# Fitting a minibinder to the helical face of a bacterial protein

How do you cover a surface where greasy side chains sit right beside charged ones? Our site mixes leucines, a valine and a tyrosine with aspartates and a glutamate, so a partner has to bury hydrocarbon without stranding polar groups away from water. It belongs to a bacterial PD-(D/E)XK endonuclease-like domain-containing protein.

Here is the target: MHIKTLSNDHIEQFIRCPYKFYQQQLLLKKTSIDWKQLVQVTVHQIIKTYYSKPVEYRSNLYVLQLIEKYWRLKPNMFSSPVHYYDVLAKVSDYLLRFLGEKAHVELPLFVFEKYSVYVEEIQSNLSLTIDFAAWTEKSYTVTKFILDDHEEVKNAMKDFIIVFSKQAFKKVPEQIRFYSLLTGETTTYHIAPDDYQKAILQLHIVKSVLMEPKHFQKNYASSECENCPLKRECCEEGDVRPTLLV

And here is our starting minibinder, 65 residues long: SEEEREEKMIKIAKYMFKILKKVLEELGDEEDKKLVRKIMKKVYEQFKEEFGENEELEKLFKEFL

Structure prediction before any mutation:
């Protein structure tokens, strides 16, 4: 794999598990797709299609129709049929609550749109897919949809979005939100212009660590391991202590 | 256990039907209501296919029609 542009997905994958990131992204090891990735792709299609229509089409009925149309996942892609239906029910509920309630009052700015910008301070091209952004009176908000409550990932994504937004749009968002499709809970970061300096420093550190192979270490205590396609071979190769770099 | 799986299945089914019923009750148009009821039937059939016949689920489904 040849990484010329750092994406939000690269940063997220690295924070979740540097070893898995190395195996999949740099060594191009082919593995089975995790159910969270499959749900994310499906949700992307549902939300993007929902906002592609004029506002008069927006309704809870339409959300249900889109779920029926785009949900092609099967129980065998999950840890059990019970797990599958639990996820389907929760994602459906929280899509309805987000799209049916919040979308009627918000003026969408971006919906699953990808942008790139060069950031001189770290000498890198950055790429960001913006899940959802909406106008406010004086600025805008950015929302990312999540399927777990991973504090380090949310924090890293917040810093990435701050740096990206300042460089690409000349203005940081006033809020960055992480909306869980499994719980309906929202983590909100209130952003001030001064937050840029901390965010750029943190992103620079992550970039430096990501570029050095010695930092591609296993993350044994992470929930990431529960559904990891490398779990079996990772456990059989012996212990490697986690790094404290993030 | 099998008993624990059945309890979880019934709980999830109740949750899904409650969501669908809420959408159904928000609609005024009978054609729109028919679409939601069709989705409810499809969900019930998927549960039945996956988890087998269950008297509590059948009763629950019929209550929401």
């Amino acid at each position: 794999m040849h990484i010329k542009t750092l994406s939000n997905d690269h940063i997220e994958q690295f924070i979740r598990c540097p070893y898995k990131f190395y195996q999949q992204q740099l060594l191009l090891k082919k593995t089975s797709i995790d159910w969270k990735q499959l749900v994310q792709v499906t949700v992307h299609q549902i939300i993007k299609t929902y906002y592609s229509k004029p506002v008069e089409y927006r309704s809870n009925l339409y959300v249900l129709q889109l779920i029926e149309k785009y949900w092609r996942l099967k129980p065998n892609m999950f840890s059990s049929p019970v797990h599958y239906y639990d996820v389907l029910a929760k994602v459906s509920d929280y899509l309805l609550r987000f799209l049916g309630e919040k979308a009627h009052v918000e003026l969408p700015l971006f919906v699953f749109e990808k942008y790139s910008v060069y950031v001189e301070e770290i000498q890198s091209n950055l790429s960001l897919t913006i899940d959802f952004a909406a106008w406010t009176e004086k600025s805008y908000t950015v929302t990312k949809f999540i399927l777990d409550d991973h504090e380090e990932v949310k924090n890293a994504m917040k810093d990435f979005i701050i740096v990206f937004s300042k460089q690409a749009f000349k203005k940081v968002p006033e809020q960055i939100r992480f909306y869980s499709l499994l719980t309906g809970e929202t983590t909100t970061y209130h952003i001030a212009p001064d937050d840029y300096q901390k965010a750029i420093l943190q992103l620079h550190i992550v970039k430096s660590v990501l570029m050095e192979p010695k930092h591609f270490q296993k993350n044994y205590a992470s929930s990431e391991c529960e559904n990891c396609p490398l779990k079996r071979e990772c456990c059989e190769e012996g212990d490697v202590r986690p790094t404290l770099l993030v | 256990s099998e008993e624990e799986r059945e309890e979880k299945m019934i709980k999830i089914a109740k949750y899904m039907f409650k969501i669908l019923k809420k959408v159904l009750e928000e609609l005024g148009d009978e054609e729109d209501k028919k679409l939601v009821r069709k989705i409810m039937k499809k969900v019930y059939e998927q549960f039945k296919e996956e988890f087998g016949e269950n008297e509590e689920l059948e009763k629950l489904f019929k209550e929401f029609l």

The binder lays its first two helices against the site. Every structure here, and every verdict on binding, comes from computation rather than measurement. Each mutant is built on the running best, initially this starting design, and compared with it.

## Tyr15 to His

Provided Tyr15 to His is present, the binder's predicted hold stays about the same. On the first helix, either ring lies against the target's Ala89, Lys90 and Asp93 and hydrogen-bonds to that aspartate. Histidine apparently does the same job, and we keep tyrosine.

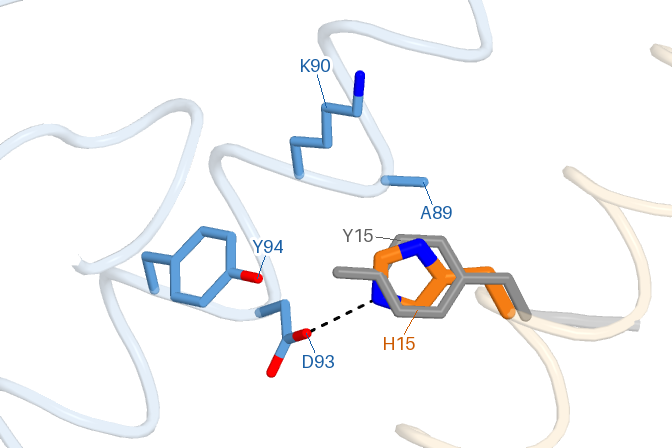
Tyr15 to His, with the old side chain gray, the new one orange, and target residues Ala89, Lys90, Asp93 and Tyr94 blue. Throughout, dashed lines are the polar contacts of just the one model drawn; some don't hold up in repeat predictions, and the text doesn't count them.

## Ile19 to Val and Val23 to Ala

With Ile19 to Val and Val23 to Ala, the modelled association seems to deteriorate sharply. Ile19 normally meets the target's Asp93, and Val23 its Asn60, Leu64 and Leu96. Trimming both may leave the first helix underpacked, but this mutant cannot be placed reliably.

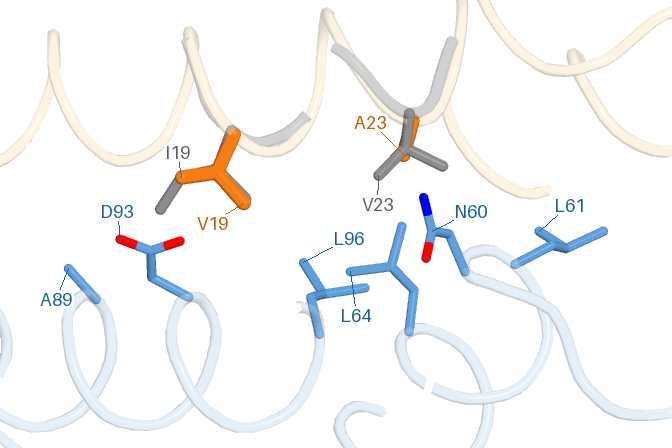
Ile19 to Val and Val23 to Ala, near target Asn60, Leu64, Asp93 and Leu96.

## Asp32 to Tyr and Lys42 to Asn

The computed interaction between the target and the variant with Asp32 to Tyr and Lys42 to Asn suffers badly. On the second helix, Asp32 originally touches target Leu61, and Lys42 forms a salt bridge with target Glu68. Asparagine cannot supply that charge, though with two mutations and no trustworthy structure, the cause stays open.

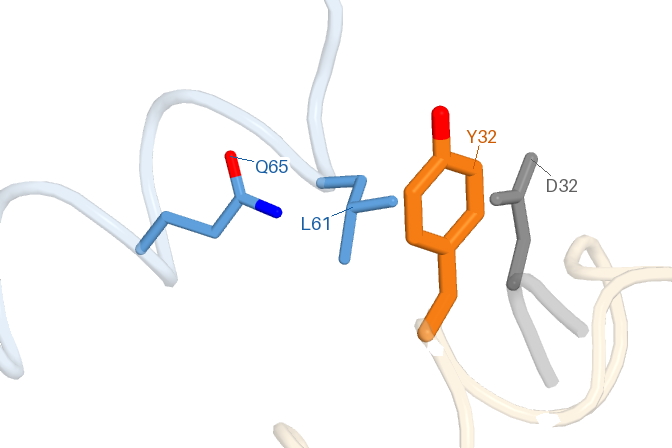
Asp32 to Tyr, beside target Leu61 and Gln65.

## Asp32 to Glu

Provided Asp32 to Glu is the only mutation, the binder's grip is expected to change little. Both acids rest on target Leu61, so the extra methylene seems to add nothing. The starting design remains the running best.

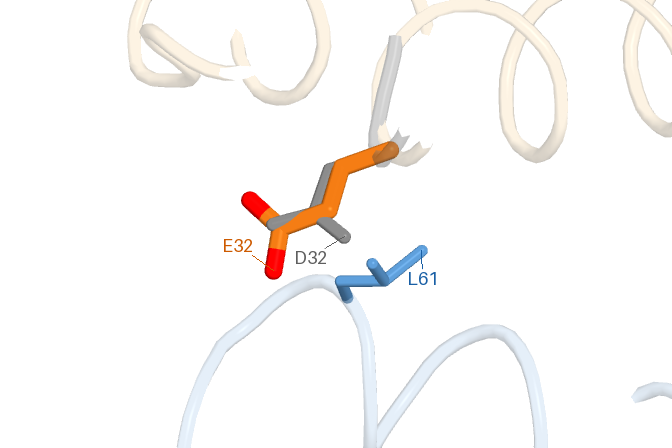
Asp32 to Glu, beside target Leu61.

## Phe47 to Asn

With Phe47 to Asn, the predicted association falls away steeply. The second-helix phenylalanine presses against target Tyr85, which asparagine only grazes. The binder's Met9 and Gln46 now lean on that tyrosine, but apparently cannot replace the lost nonpolar surface.

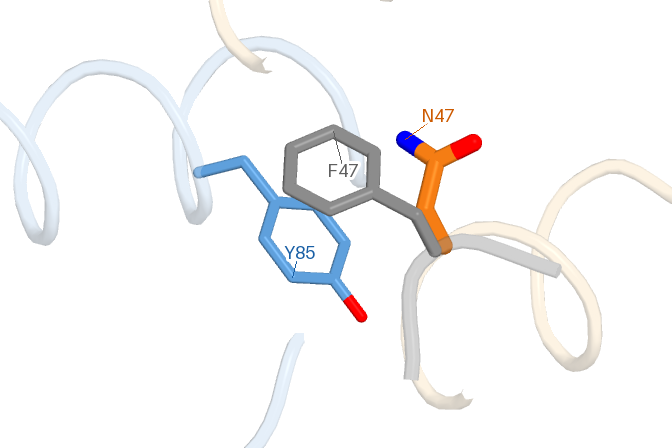
Phe47 to Asn, beside target Tyr85.

## Ile19 to Lys and Phe47 to Trp

The modelled interaction suffers greatly in the mutant combining Ile19 to Lys and Phe47 to Trp. Lys19 adds a salt bridge to the existing contact with target Asp93, but approaches the target's Arg97, which may repel it. Trp47 still meets target Tyr85, though its bulk could also be costly.

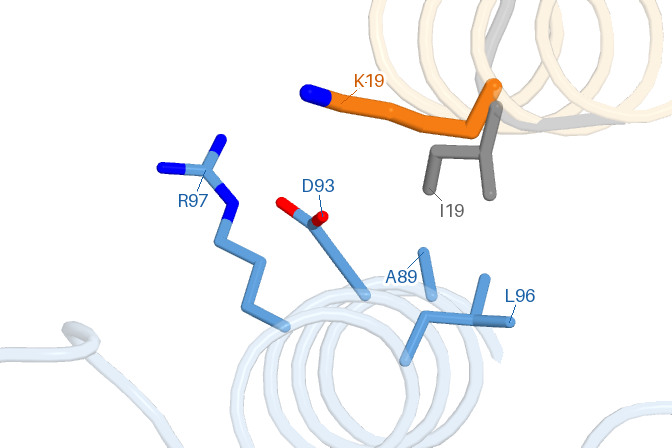
Ile19 to Lys, near target Ala89, Asp93, Leu96 and Arg97.

## Val23 to His

Once Val23 to His is present, the binder's hold is predicted to loosen drastically. No dependable bound arrangement emerges. Valine nestles among the target's Asn60, Leu64 and Leu96, and a larger, more polar ring probably fits poorly there.

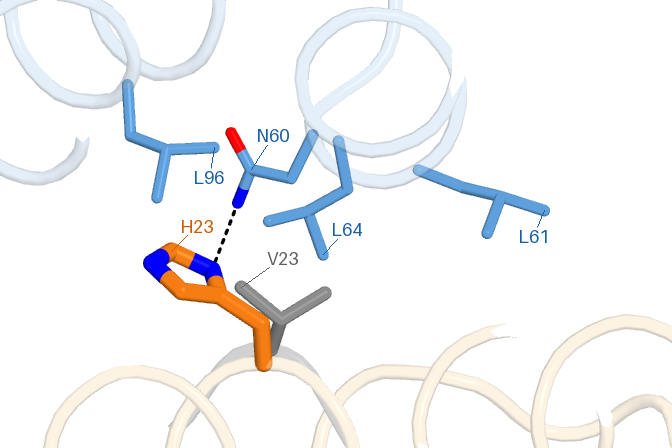
Val23 to His, among target Asn60, Leu61, Leu64 and Leu96.

## Met16 to Phe and Phe47 to Leu

With Met16 to Phe and Phe47 to Leu, the computed association seems to improve. On the first helix, Phe16 keeps methionine's contacts with target Leu88 and Ala89 and also reaches Ser92. Leu47 preserves nonpolar packing against target Tyr85. The rigid ring may fill its space better than methionine, but we cannot divide the credit. Both mutations enter the running best.

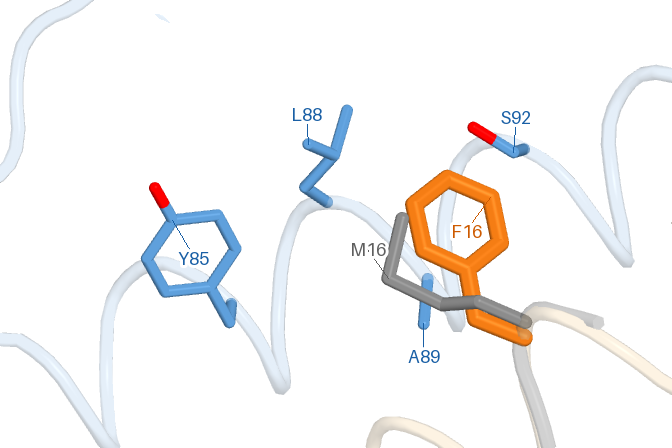
Met16 to Phe, facing target Tyr85, Leu88, Ala89 and Ser92.

## Phe51 to Arg

The predicted interaction between the target and the Phe51 to Arg variant suffers severely. Phenylalanine, late in the second helix, covers the target's Pro81, Val82 and Tyr85, whereas arginine finds no lasting partner. Binder Met9 picks up the latter two, yet losing the aromatic cover probably outweighs that gain.

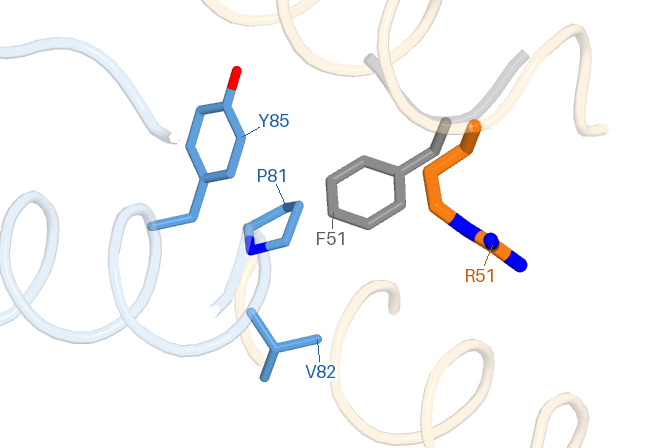
Phe51 to Arg, near target Pro81, Val82 and Tyr85.

## Ile10 to Leu and Gln46 to Gly

Provided Ile10 to Leu and Gln46 to Gly are present, the binder's hold is expected to tighten. Neither side chain at binder position 10 engages the target consistently. Gly46 retains glutamine's backbone hydrogen bond to target Tyr85, while binder Glu50 slips off that ring. These contacts don't explain the gain. We carry both mutations forward.

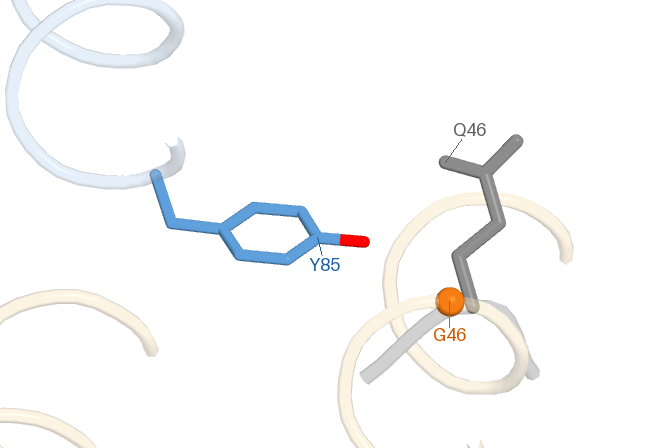
Gln46 to Gly, beside target Tyr85.

## Tyr15 to Gln and Ile19 to Leu

With Tyr15 to Gln and Ile19 to Leu, the modelled association weakens greatly. Gln15 loses the hydrogen bond to target Asp93 and merely brushes the patch that tyrosine covers. Leu19 extends its position's reach to target Ser92 and Leu96, and binder Glu50 returns to target Tyr85. Since histidine is tolerated at position 15, the missing ring is a plausible, unproven cause.

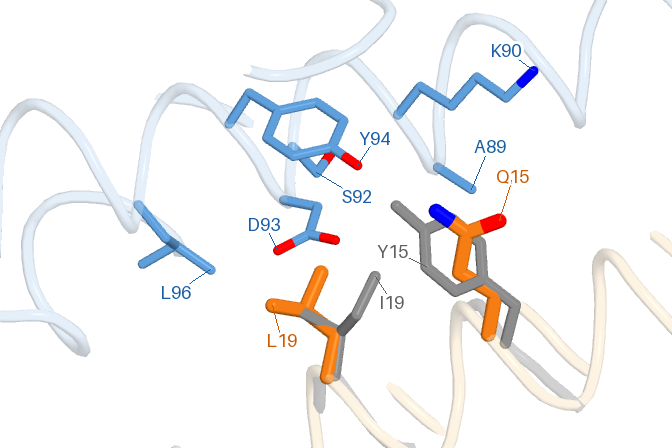
Tyr15 to Gln and Ile19 to Leu, near target Ala89, Lys90, Ser92, Asp93 and Leu96.

## Ile39 to Arg and Phe51 to Arg

The target's computed interaction with the mutant bearing Ile39 to Arg and Phe51 to Arg suffers heavily. Binder position 39 trades packing on target Leu64 for a salt bridge with target Glu68. Arg51 again abandons its patch as binder Met9 moves in. That mutation is damaging alone, so we cannot judge Arg39 separately.

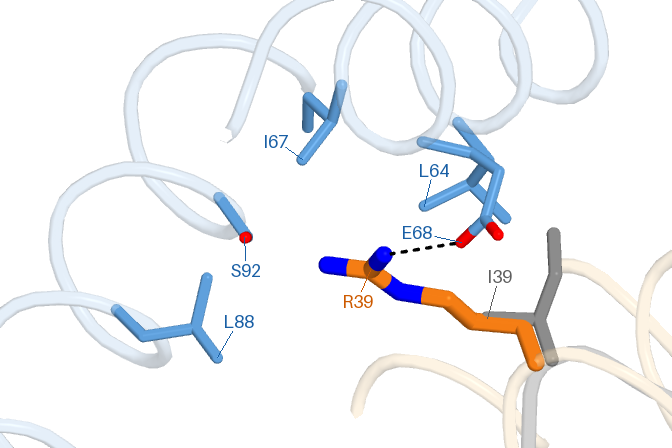
Ile39 to Arg, near target Leu64, Ile67, Glu68 and Leu88.

## Arg5 to Tyr and Gly46 to Met

When Arg5 to Tyr and Gly46 to Met are present, the predicted grip becomes far looser. Early in the first helix, Tyr5 settles on target Val82, which arginine only skims. Met46 keeps the backbone hydrogen bond to target Tyr85 and, along with binder Glu50, now lies against that residue. The added contacts leave the loss unexplained.

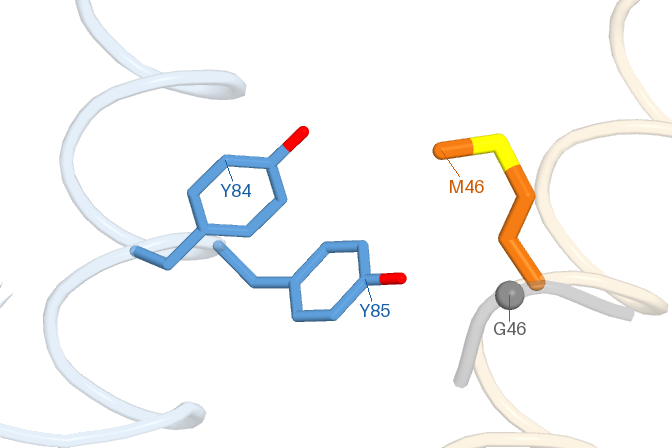
Gly46 to Met, beside target Tyr84 and Tyr85.

## Phe16 to Tyr and Leu47 to Lys

With Phe16 to Tyr and Leu47 to Lys, the computed association seems to deteriorate dramatically. Tyr16 touches target Leu88, Ala89 and Ser92, much as phenylalanine can. Lys47 stays on target Tyr85, joined by binder Glu50, while binder Ile12 loses target Val82. Burying a hydroxyl or a charge may be expensive here.

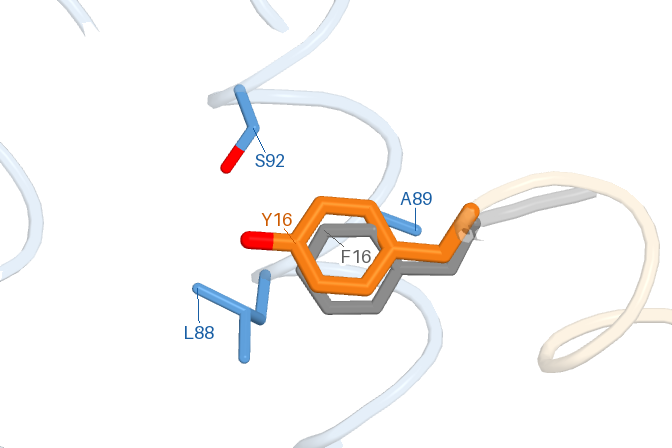
Phe16 to Tyr, facing target Leu88, Ala89 and Ser92.

## Ile19 to Tyr

The interaction between the target and the Ile19 to Tyr variant is predicted to suffer badly. Isoleucine sits against target Asp93, where a long aromatic side chain may lack room. The modelled complex is too uncertain to confirm that.

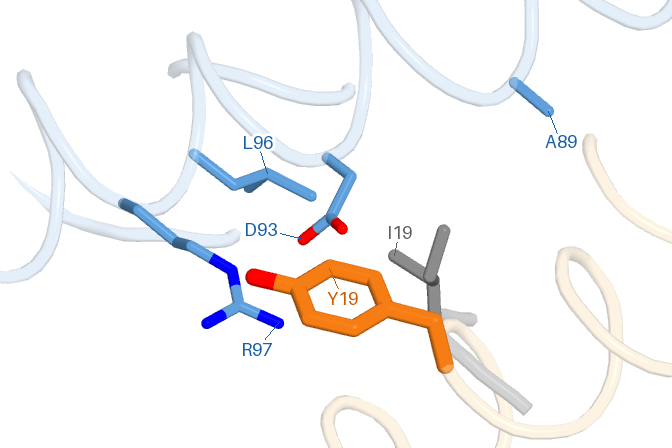
Ile19 to Tyr, near target Ala89, Asp93, Leu96 and Arg97.

## Lys8 to Ile and Glu50 to Arg

Provided Lys8 to Ile and Glu50 to Arg are present, the modelled hold loosens greatly. Ile8 scarcely reaches target Val82, on which lysine rests. Arg50 keeps glutamate's contacts with target Pro75 and Pro81, but binder Phe51 loses target Tyr85. Farther away, binder Leu35 shifts from the target's Leu61 to its Gln65, and binder Leu27 takes its place. Perhaps the whole binder sits less snugly.

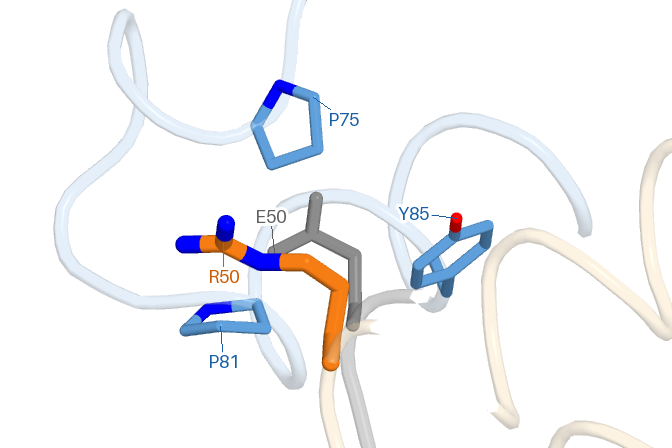
Glu50 to Arg, near target Pro75, Pro81 and Tyr85.

## Glu50 to Asp

With Glu50 to Asp, the predicted association improves. The shorter acid leaves the target's Pro75 and Pro81 to lie against its Tyr85 and form a hydrogen bond there. Charge is unchanged, so the benefit probably comes from where the carboxylate sits. This mutant becomes the running best.

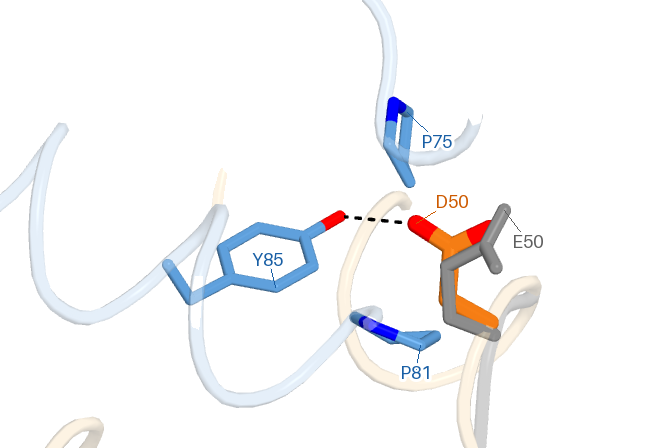
Glu50 to Asp, near target Pro75, Pro81 and Tyr85.

## Arg5 to Ile and Asp50 to Val

The modelled interaction suffers in the variant with Arg5 to Ile and Asp50 to Val. Binder position 5 remains on the fringe of the interface. Val50 contacts target Pro81 and Tyr85 but gives up aspartate's hydrogen bond, a likely cost, although Ile5 may contribute. We keep neither mutation.

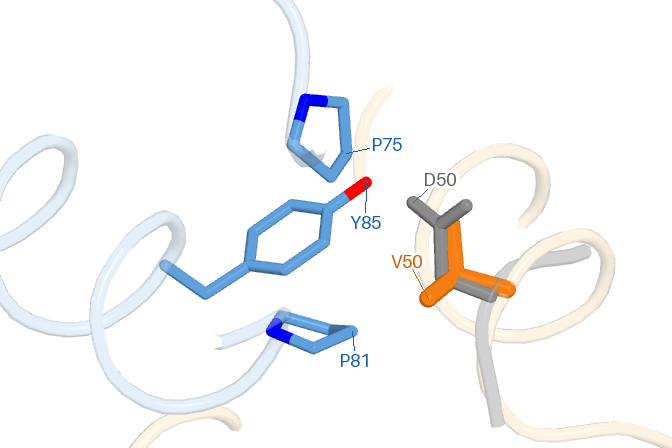
Asp50 to Val, near target Pro75, Pro81 and Tyr85.

## What this target wants

The best design overall carries Ile10 to Leu, Met16 to Phe, Gln46 to Gly, Phe47 to Leu and Glu50 to Asp. It is predicted to bind far better than the start, through a confidently modelled interface.

Here is its sequence: SEEEREEKMLKIAKYFFKILKKVLEELGDEEDKKLVRKIMKKVYEGLKEDFGENEELEKLFKEFL

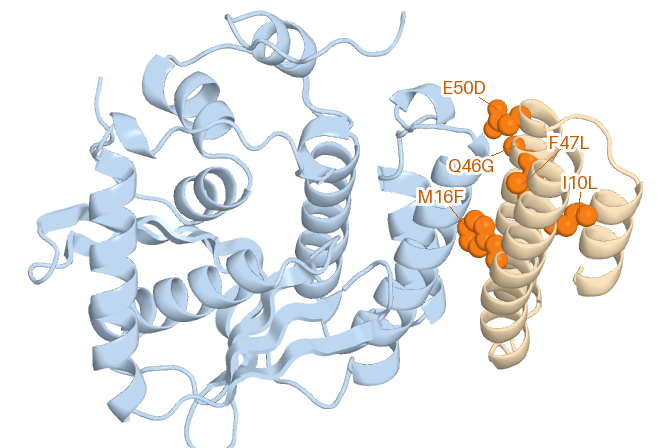
The final complex, with the target pale blue, the binder pale orange, and side chains that differ from the start as orange spheres.

On the binder's first helix, the predictions favor a hydrogen-bonding ring at 15 for target Asp93, phenylalanine at 16 against target Leu88 and Ala89, and branched nonpolar side chains at 19 and 23, namely isoleucine and valine. Binder Lys8 and Ile12 cover target Val82.

On the second helix, they favor surrounding target Tyr85 with hydrophobic residues at 47 and 51, a short hydrogen-bonding acid at 50, and the backbone of Gly46. The best design also retains Ile39 against target Leu64 and Lys42 paired with target Glu68.

The clearest things to avoid are polar replacements at binder positions 23, 47 and 51, and a bulky ring at 19. Be wary, too, of trading hydrophobic side chains for salt bridges: both mutants that gain one, each alongside a second mutation, are predicted to bind far more weakly.